An exposed tryptophan or phenylalanine offers a binder a greasy surface to cover, but covering it also strips water from nearby polar groups, which then need new partners. This site on a cyclophilin-like domain-containing protein posed that problem, with aromatic rings lying among carboxylates, amides and loop backbone.

The target sequence was: MQDIRQIRILCQETEIIYTLNDSQAATELYNQLPLEVPVENFSHNEKIFYPLESLDTSDAPLASGGSGILAYYAPWQDVVLFYDDFQANSALFALGTCTAGETEIAALHGTIRIEKVVE

The starting antibody Fv was: VH: EVQLLESGGGLVQPGGSLRLSCAASGFTISDYIMSWVRQAPGKGLEWVSSIKSSSGRTYYADSVKGRFTISRDNSKNTLYLQMNSLRAEDTAVYYCARASGPSASSPHPFDVWGQGTTVTVSS VL: QAVLTQPASLSASPGASASLTCTLRSGINIRGYNIYWYQQKPGSPPQYLLRYDDLSDKQQGSGVPSRFSGSKDASANAGILLISGLQSEDEADYYCMILYNQRYVFGGGTKLTVL

The two are predicted to dock like this:
């Protein structure tokens, strides 16, 4: 059994689950949890939050896909929760994918709680 | 036609205040990252401040943080820079610049620049 | 330590090529950073030339001739602006820029002289 690292995003009654990849960036995000941070909407396809510490993207794959991708935009040092299609670029790194609650991402607002899913 | 027009520059004494304006036409400023970039006489470009499009989150160079405030008035399509506690080293041409990109988490070059307004801080 | 370092000056002949470098500080890996380039002529505001990240993710500024191009030298941790077929009007100051640590950062600029 391999360690599958999952996180949950909590906003009032909303729960969203992401499965993280094995990158150093994803590991560093995981090790900062739990977090209680503002979430901001940016454009028509992103919710963003800022981790406490920047993430090491040296081994992280580039983000591709659309809704449900969890990413990190290194220049602004923000974690991005995509809820629609997006254009890939070399500064946008994948952290994981949504495995539950994808349709609720666009409704996130205010302060969110981010915590490890432990069993 | 996309244009940026700065105003409000002038001569001011150290410790004084000045408010710069940047009137935008041909586009809606709240759709873009708007920025101030300055250039001291005979020197290079120095980024001063930005305000992000949708969120309105502001960012400052360390050299001006706590003294300068970037803001915008979307009803007037105008960007502002309130400069307080001015110092001689703030003497520069101040450019207004628009940063454009296909999405928020994407590259945003400064693709439109104004002609600049000159601020001189001298005793 | 400056985040971006550019040589202060460079000279080249008309018709030749000029290679302008923009070196990132040790500890900042050029991977994941677009390198933006701006041209400034005396008495004028800067103009956006291009950005470069890789062959599939780059952009030429509006109206900028194709003789201007970008690249990266990963071993030198540097962005490169190549100007081929130099013309007298290419004599200008050239600035590189990145977005780093939530700040836009310019290099010190290179004055290009065309003999």
């Amino acid at each position: 059994m391999q360690d599958i690292r999952q996180i949950r995003i909590l906003c009032q009654e909303t729960e969203i689950i992401y499965t993280l990849n094995d990158s150093q960036a994803a590991t560093e995000l995981y090790n900062q949890l739990p977090l209680e941070v503002p979430v901001e909407n940016f454009s028509h396809n992103e919710k963003i939050f800022y981790p406490l510490e920047s993430l090491d993207t040296s081994d992280a794959p580039l983000a591709s896909g659309g809704s449900g991708i969890l990413a990190y935009y290194a220049p602004w040092q923000d974690v991005v929760l995509f809820y629609d299609d997006f254009q890939a670029n070399s500064a946008l790194f994948a952290l994981g994918t949504c495995t539950a609650g994808e349709t609720e991402i666009a409704a996130l607002h205010g302060t969110i709680r981010i915590e490890k899913v432990v069993e | 036609e996309v244009q940026l027009l700065e105003s409000g520059g002038g001569l001011v004494q150290p410790g004084g205040s000045l408010r710069l304006s940047c009137a935008a036409s041909g586009f809606t400023i709240s759709d873009y990252i708007m920025s101030w970039v300055r250039q001291a006489p005979g020197k290079g470009l120095e980024w001063v401040s930005s305000i992000k499009s949708s969120s309105g989150r502001t960012y400052y160079a360390d050299s001006v943080k706590g003294r300068f405030t970037i803001s915008r008035d979307n009803s007037k399509n105008t960007l502002y820079l309130q400069m307080n506690s001015l110092r001689a080293e703030d003497t520069a041409v101040y450019y207004c610049a628009r940063a454009s990109g296909p999405s928020a988490s994407s590259p945003h070059p400064f693709d439109v620049w104004g002609q600049g307004t000159t601020v001189t801080v001298s005793s | 330590q400056a985040v971006l370092t550019q040589p202060a000056s460079l000279s080249a002949s008309p018709g030749a090529s000029a290679s302008l470098t923009c070196t990132l500080r040790s500890g900042i890996n050029i991977r994941g950073y677009n390198i933006y380039w701006y041209q400034q002529k005396p008495g004028s505001p800067p103009q956006y030339l291009l950005r470069y990240d890789d062959l599939s993710d780059k952009q030429q500024g509006s109206g900028v001739p194709s003789r201007f191009s970008g690249s990266k030298d990963a071993s030198a941790n540097a962005g490169i602006l190549l100007i081929s077929g130099l013309q007298s009007e290419d004599e200008a100051d050239y600035y590189c820029m990145i977005l780093y640590n939530q700040r836009y950062v310019f290099g010190g600029g290179t004055k290009l002289t065309v003999l």

All structures and binding changes were computed, not measured. Antibody residues carry H: or L: for the heavy or light chain, target residues have no prefix, and numbering is sequential along each chain. Each mutant was built on and compared with the template, the best design up to that point.

Initially, both antibody chains surrounded Trp76, while CDR-H3 reached toward Glu46, Tyr73 and Asn89.

Once H:S105Y, L:R31N and L:Q102W were in the sequence, predicted affinity was far lower. In CDR-H3, H:Ser105 had hydrogen-bonded to Glu46 and Asn89 while resting against Tyr73. L:Arg31 in CDR-L1 had bonded to the backbone of Thr57 and Ser58, and L:Gln102 in CDR-L3 to that of Pro75 and Trp76. The mutant could not be placed reliably. Bulky rings may have crowded these polar contacts, but no single swap could be blamed.

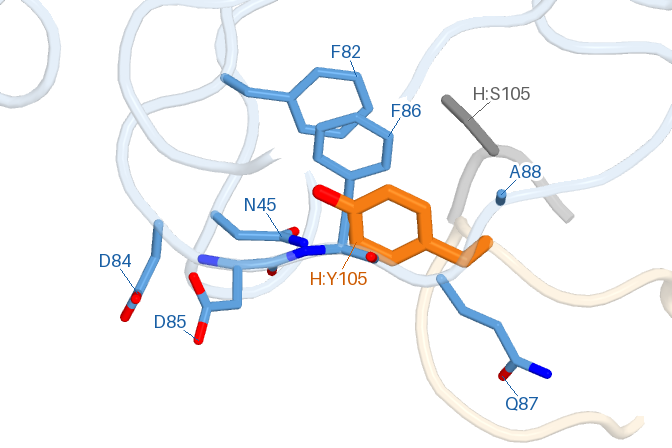
H:S105Y is laid onto the template's pose near Asn45, Phe82 and Phe86, with the old side chain gray, the new one orange and target residues blue. The close-ups each come from a single predicted structure, whose polar contacts are dashed; the text follows the consensus of the predictions, so the two can differ.

With H:A104S and L:L99I, binding was expected to be poorer. H:Ala104 in CDR-H3 had leaned on Phe42, and L:Leu99 in CDR-L3 on Pro75 and Trp76. No trustworthy complex emerged to explain the loss. Either swap might have disturbed nonpolar packing, since serine adds a hydroxyl and isoleucine branches closer to the backbone.

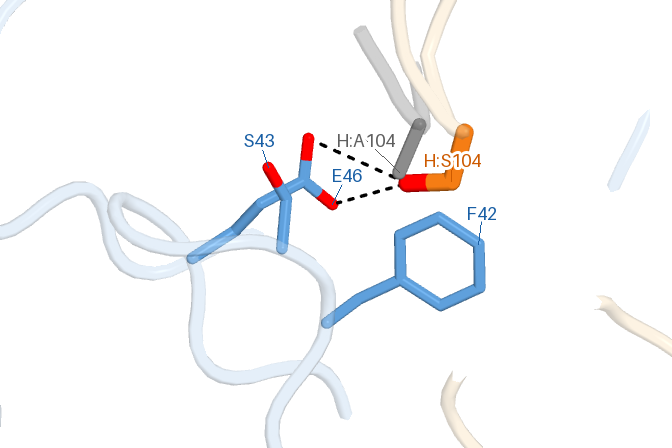
H:A104S is shown with Phe42, Ser43 and Glu46.

The mutant carrying H:I29V, H:S54G and H:P102E was predicted to bind about as well as the template and was not kept. H:29 in CDR-H1 made no lasting contact in either form. H:Gly54 in CDR-H2 gave up the serine's contact with Phe42, which H:Ile33 now touched. In CDR-H3, the proline's packing against Gln87 gave way to a backbone hydrogen bond to Ser43. Gains and losses may have cancelled.

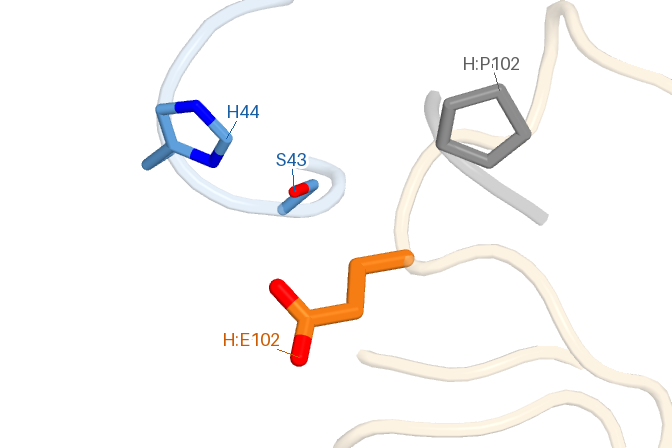
H:P102E is shown near Ser43 and His44, with the old binder laid onto the new pose.

In silico, the affinity of the H:I33F and H:S54F mutant declined relative to the template. H:Ile33 in CDR-H1 had lain against Trp76, and H:Ser54 against Phe42. Aromatic rings can pack well together, but only where there is room. Crowding was plausible, though the mutant's placement was too uncertain to show it.

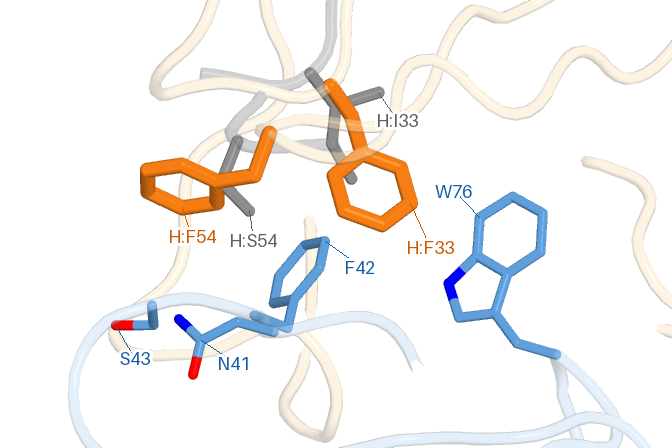
H:S54F and H:I33F are shown with Asn41, Phe42, Ser43 and Trp76.

Once H:Y59M and L:L99S were introduced, computed affinity fell sharply. H:Tyr59 in CDR-H2 had hydrogen-bonded to Tyr50 and, like L:Leu99, flanked Trp76. Methionine lacks the ring and hydroxyl, and serine offers little nonpolar surface. Together they probably thinned the wall around Trp76, although no dependable structure was obtained.

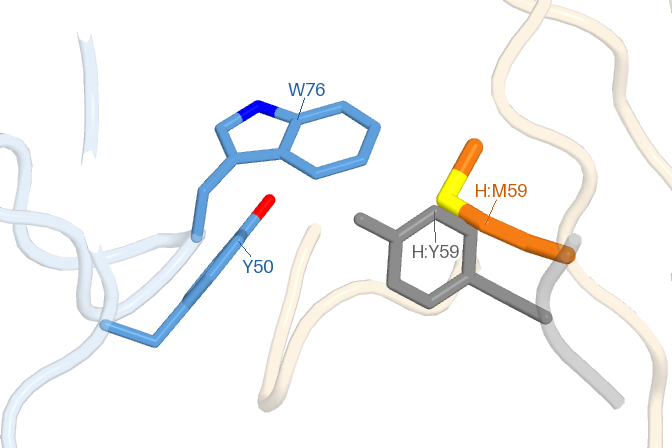
H:Y59M is shown beside Tyr50 and Trp76.

With H:S103G, H:S106G and L:N34I, binding was expected to be better, and this mutant became the template. In CDR-L1, L:Asn34 had only grazed Ser90, whereas isoleucine settled against Asn89 and Ala91. In CDR-H3, H:Gly103 newly brushed Ser43, and H:Gly106 retained the backbone hydrogen bond to Tyr73, which needs no side chain. CDR-L2 also gained packing against Leu62, Asn89 and Ser90. A closer light-chain fit may explain the gain, but the credit belonged to the set.

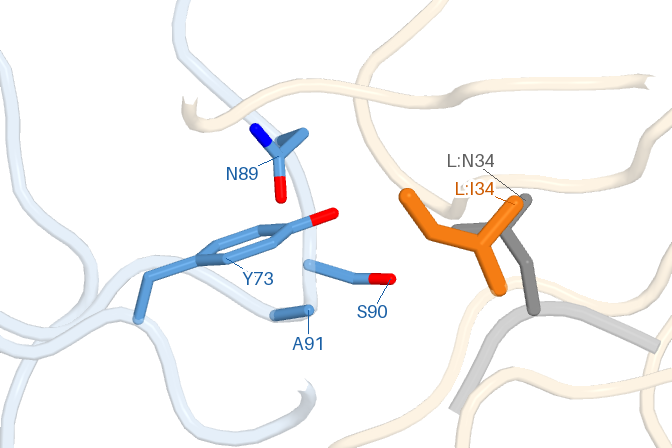
L:N34I is shown with Tyr73, Asn89, Ser90 and Ala91.

The H:S53G mutant was predicted to bind about as tightly as this template, which stayed in place. Serine and glycine alike only skimmed Phe42 from CDR-H2. Elsewhere, H:Ser55 gained a hydrogen bond to Glu40 and L:Gln102 met Gln77, while light-chain packing against Ser90 and Ala91 was lost. The serine's hydroxyl appeared dispensable.

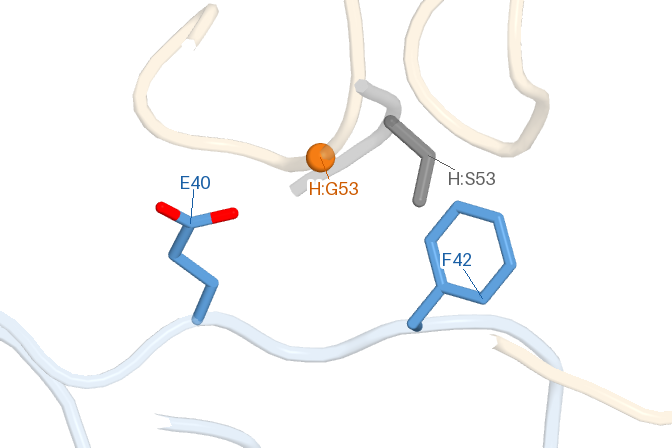
H:S53G is shown near Glu40 and Phe42, with the old binder laid onto the new pose.

In silico, affinity declined with L:Q102I. Isoleucine preserved the backbone-to-backbone bond with Pro75 and lay against Trp76 and Gln77, but could not reproduce glutamine's hydrogen bond to the Trp76 backbone. L:Asp53 also lost its packing against Asn89. This lone swap suggested that nonpolar contact was a poor substitute for a well-placed amide.

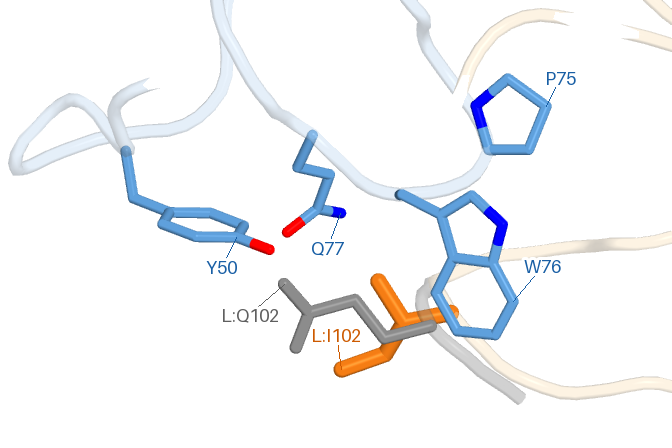
L:Q102I is shown with Tyr50, Pro75, Trp76 and Gln77.

Once L:Y33E was in the sequence, predicted affinity was much higher, and the swap was carried forward. This CDR-L1 position made only glancing contact with Ser90 before and after. Around it, L:Asp54 exchanged packing against Ser90 for a backbone hydrogen bond, L:Gln102 gained contact with Gln77, and L:Arg31 lost its bonds to the backbone of Thr57 and Ala60. Replacing a ring with a carboxylate may have let the loops resettle, but the contacts did not explain so large a gain.

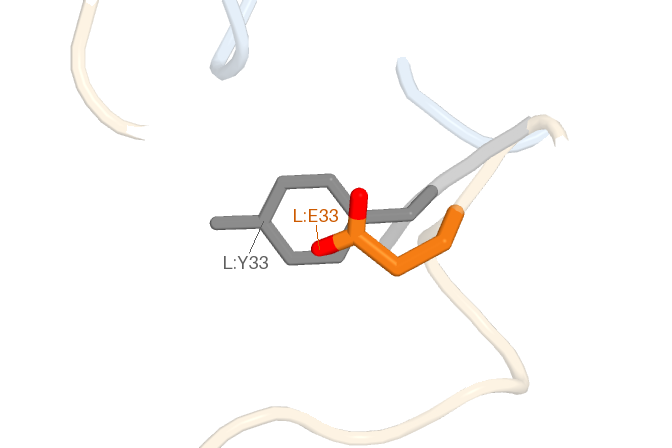
L:Y33E is shown with no target residue close enough to be drawn.

With H:S53Q and H:P102E, binding was expected to improve, and both entered the template. H:Gln53 rested on Phe42, as the serine by then did, and neither proline nor glutamate at H:102 held a steady contact. However, H:Ala104 gained a backbone hydrogen bond to Glu46 and packing against Ile48, while H:Arg57 lost its salt bridge with Glu40. The benefit may have come indirectly through CDR-H3. H:P102E had also appeared in a neutral mutant, so its own contribution remained unclear.

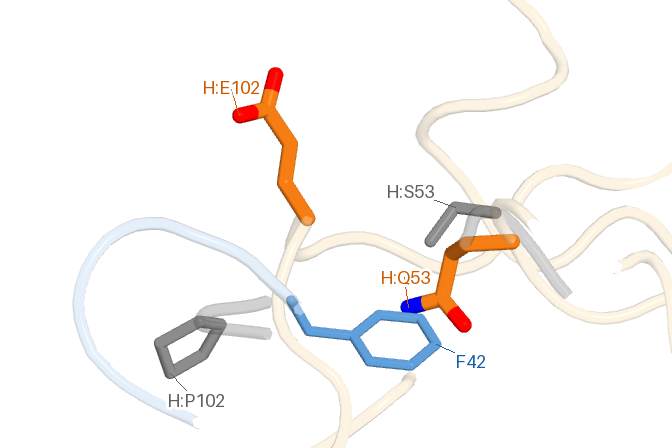
H:S53Q and H:P102E are shown with Phe42.

The H:G106V and L:I34F mutant was predicted to bind less tightly than the template. Valine lost the glycine's backbone bond to Tyr73, and phenylalanine kept contact with Asn89 but not Ala91. H:Ala104 came away from Phe42 and Ile48, and H:Ser105 lost its bond to Asn89. New contacts from H:Pro107 to Tyr73 and L:Arg31 to Ser90 evidently did not compensate. The added bulk may have pushed CDR-H3 out of position.

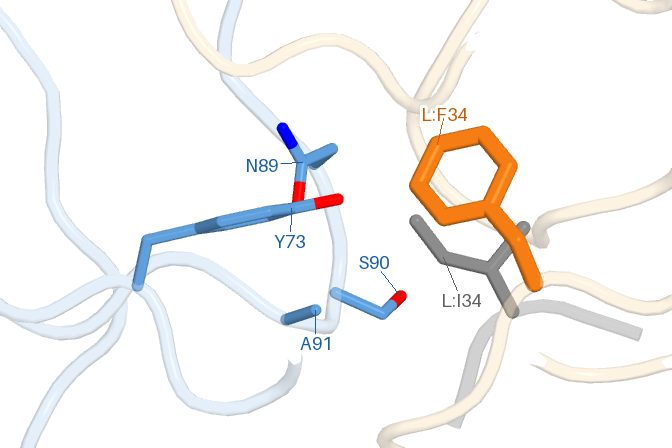
L:I34F is shown with Tyr73, Asn89, Ser90 and Ala91.

In silico, the affinity of the H:S50F and L:Q102H mutant dropped far below the template's. In CDR-H2, H:Phe50 reached Trp76, which serine had not. L:His102 kept the Pro75 bond and the packing, and bonded to Gln77 instead of the Trp76 backbone. Meanwhile, Trp76 lost packing from H:Tyr59 and a hydrogen bond from H:His108, and Glu40 lost its bond from H:Ser55. The new rings seemed to gain contacts at the expense of better ones.

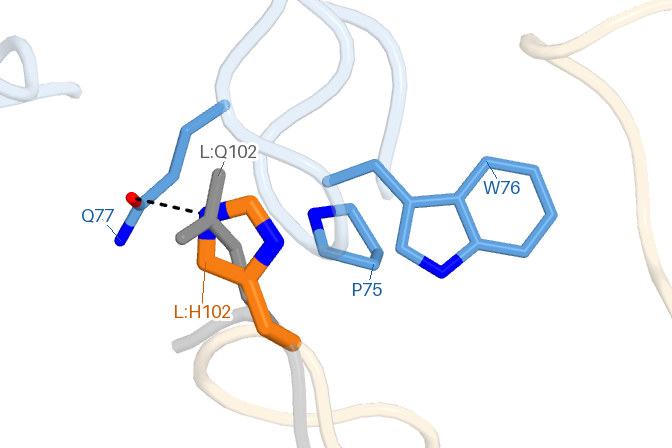
L:Q102H is shown with Pro75, Trp76 and Gln77.

Once L:I34L and L:L99Y were in place, modelled affinity was far lower. L:Ile34 had fitted against Asn89 and Ala91, and L:Leu99 against Pro75 and Trp76, but the mutant had no credible binding arrangement. Every replacement of L:Leu99 had accompanied a loss, hinting at a requirement for leucine's shape, although none was tested alone.

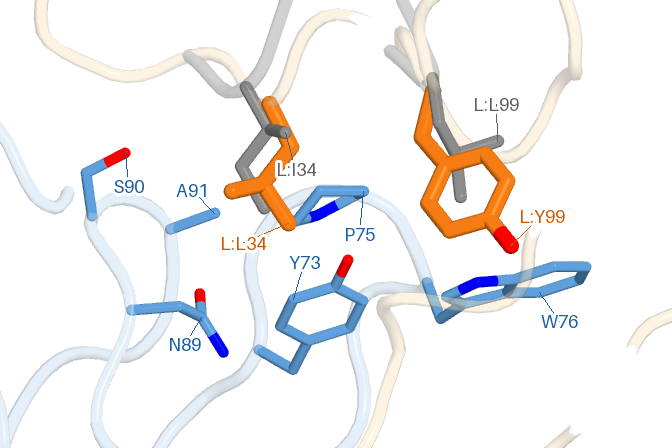
L:I34L and L:L99Y are shown near Pro75, Trp76, Asn89 and Ala91.

With H:S54N and L:G32N, binding was expected to be better, and both swaps were kept. H:Ser54 had by then only brushed Asn41 and Phe42, whereas asparagine hydrogen-bonded to the Asn41 backbone and lay against Phe42. In CDR-L1, L:Asn32 turned glycine's faint contact with Phe93 into packing. H:Ser105 gained a bond to Asp78, although packing against Ile48 and Ala91 and the H:His108 bond to Trp76 were lost. Modest amide side chains may have closed gaps without crowding.

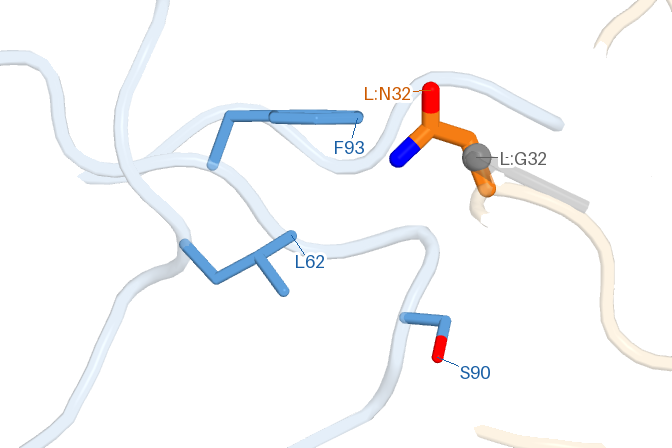
L:G32N is shown with Leu62, Ser90 and Phe93.

That mutant was the best overall and was predicted to bind far better than the starting antibody. It carried H:S53Q, H:S54N, H:P102E, H:S103G, H:S106G, L:G32N, L:Y33E and L:N34I.

Its sequence was: VH: EVQLLESGGGLVQPGGSLRLSCAASGFTISDYIMSWVRQAPGKGLEWVSSIKQNSGRTYYADSVKGRFTISRDNSKNTLYLQMNSLRAEDTAVYYCARASGEGASGPHPFDVWGQGTTVTVSS VL: QAVLTQPASLSASPGASASLTCTLRSGINIRNEIIYWYQQKPGSPPQYLLRYDDLSDKQQGSGVPSRFSGSKDASANAGILLISGLQSEDEADYYCMILYNQRYVFGGGTKLTVL

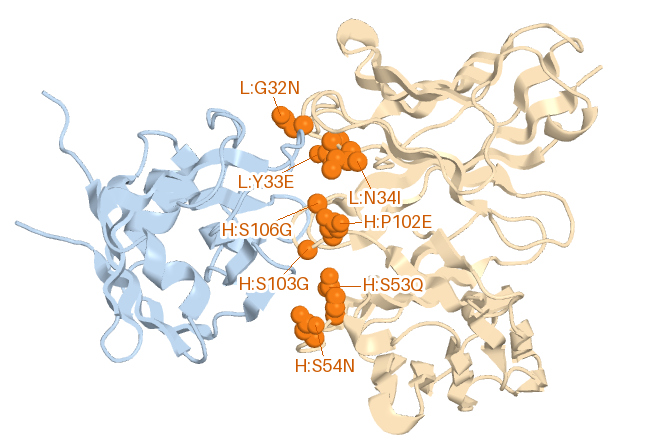
The whole final complex is shown with the target pale blue, the binder pale orange and side chains that differ from the start as orange spheres.

The predictions favored enclosing Trp76 with the aliphatic and aromatic surfaces of H:Ile33, H:Lys52, H:Tyr59, L:Leu99 and L:Tyr104, with the amide of L:Gln102 bonding to its backbone. They favored small residues from H:103 to H:106, where main-chain groups and the H:Ser105 hydroxyl engaged Glu46, Tyr73, Asp78 and Asn89. Toward the edges, they preferred amides at H:53 and H:54 beside Phe42, asparagine at L:32 against Phe93, isoleucine at L:34 against Asn89, and glutamate over tyrosine at L:33.

They disfavored new rings around Trp76, bulk at H:105 or H:106, replacement of L:Leu99, and loss of the L:Gln102 amide. Of these preferences, only those at L:33 and L:102 were supported by single swaps, and the rest were inferred from combinations and modelled contacts.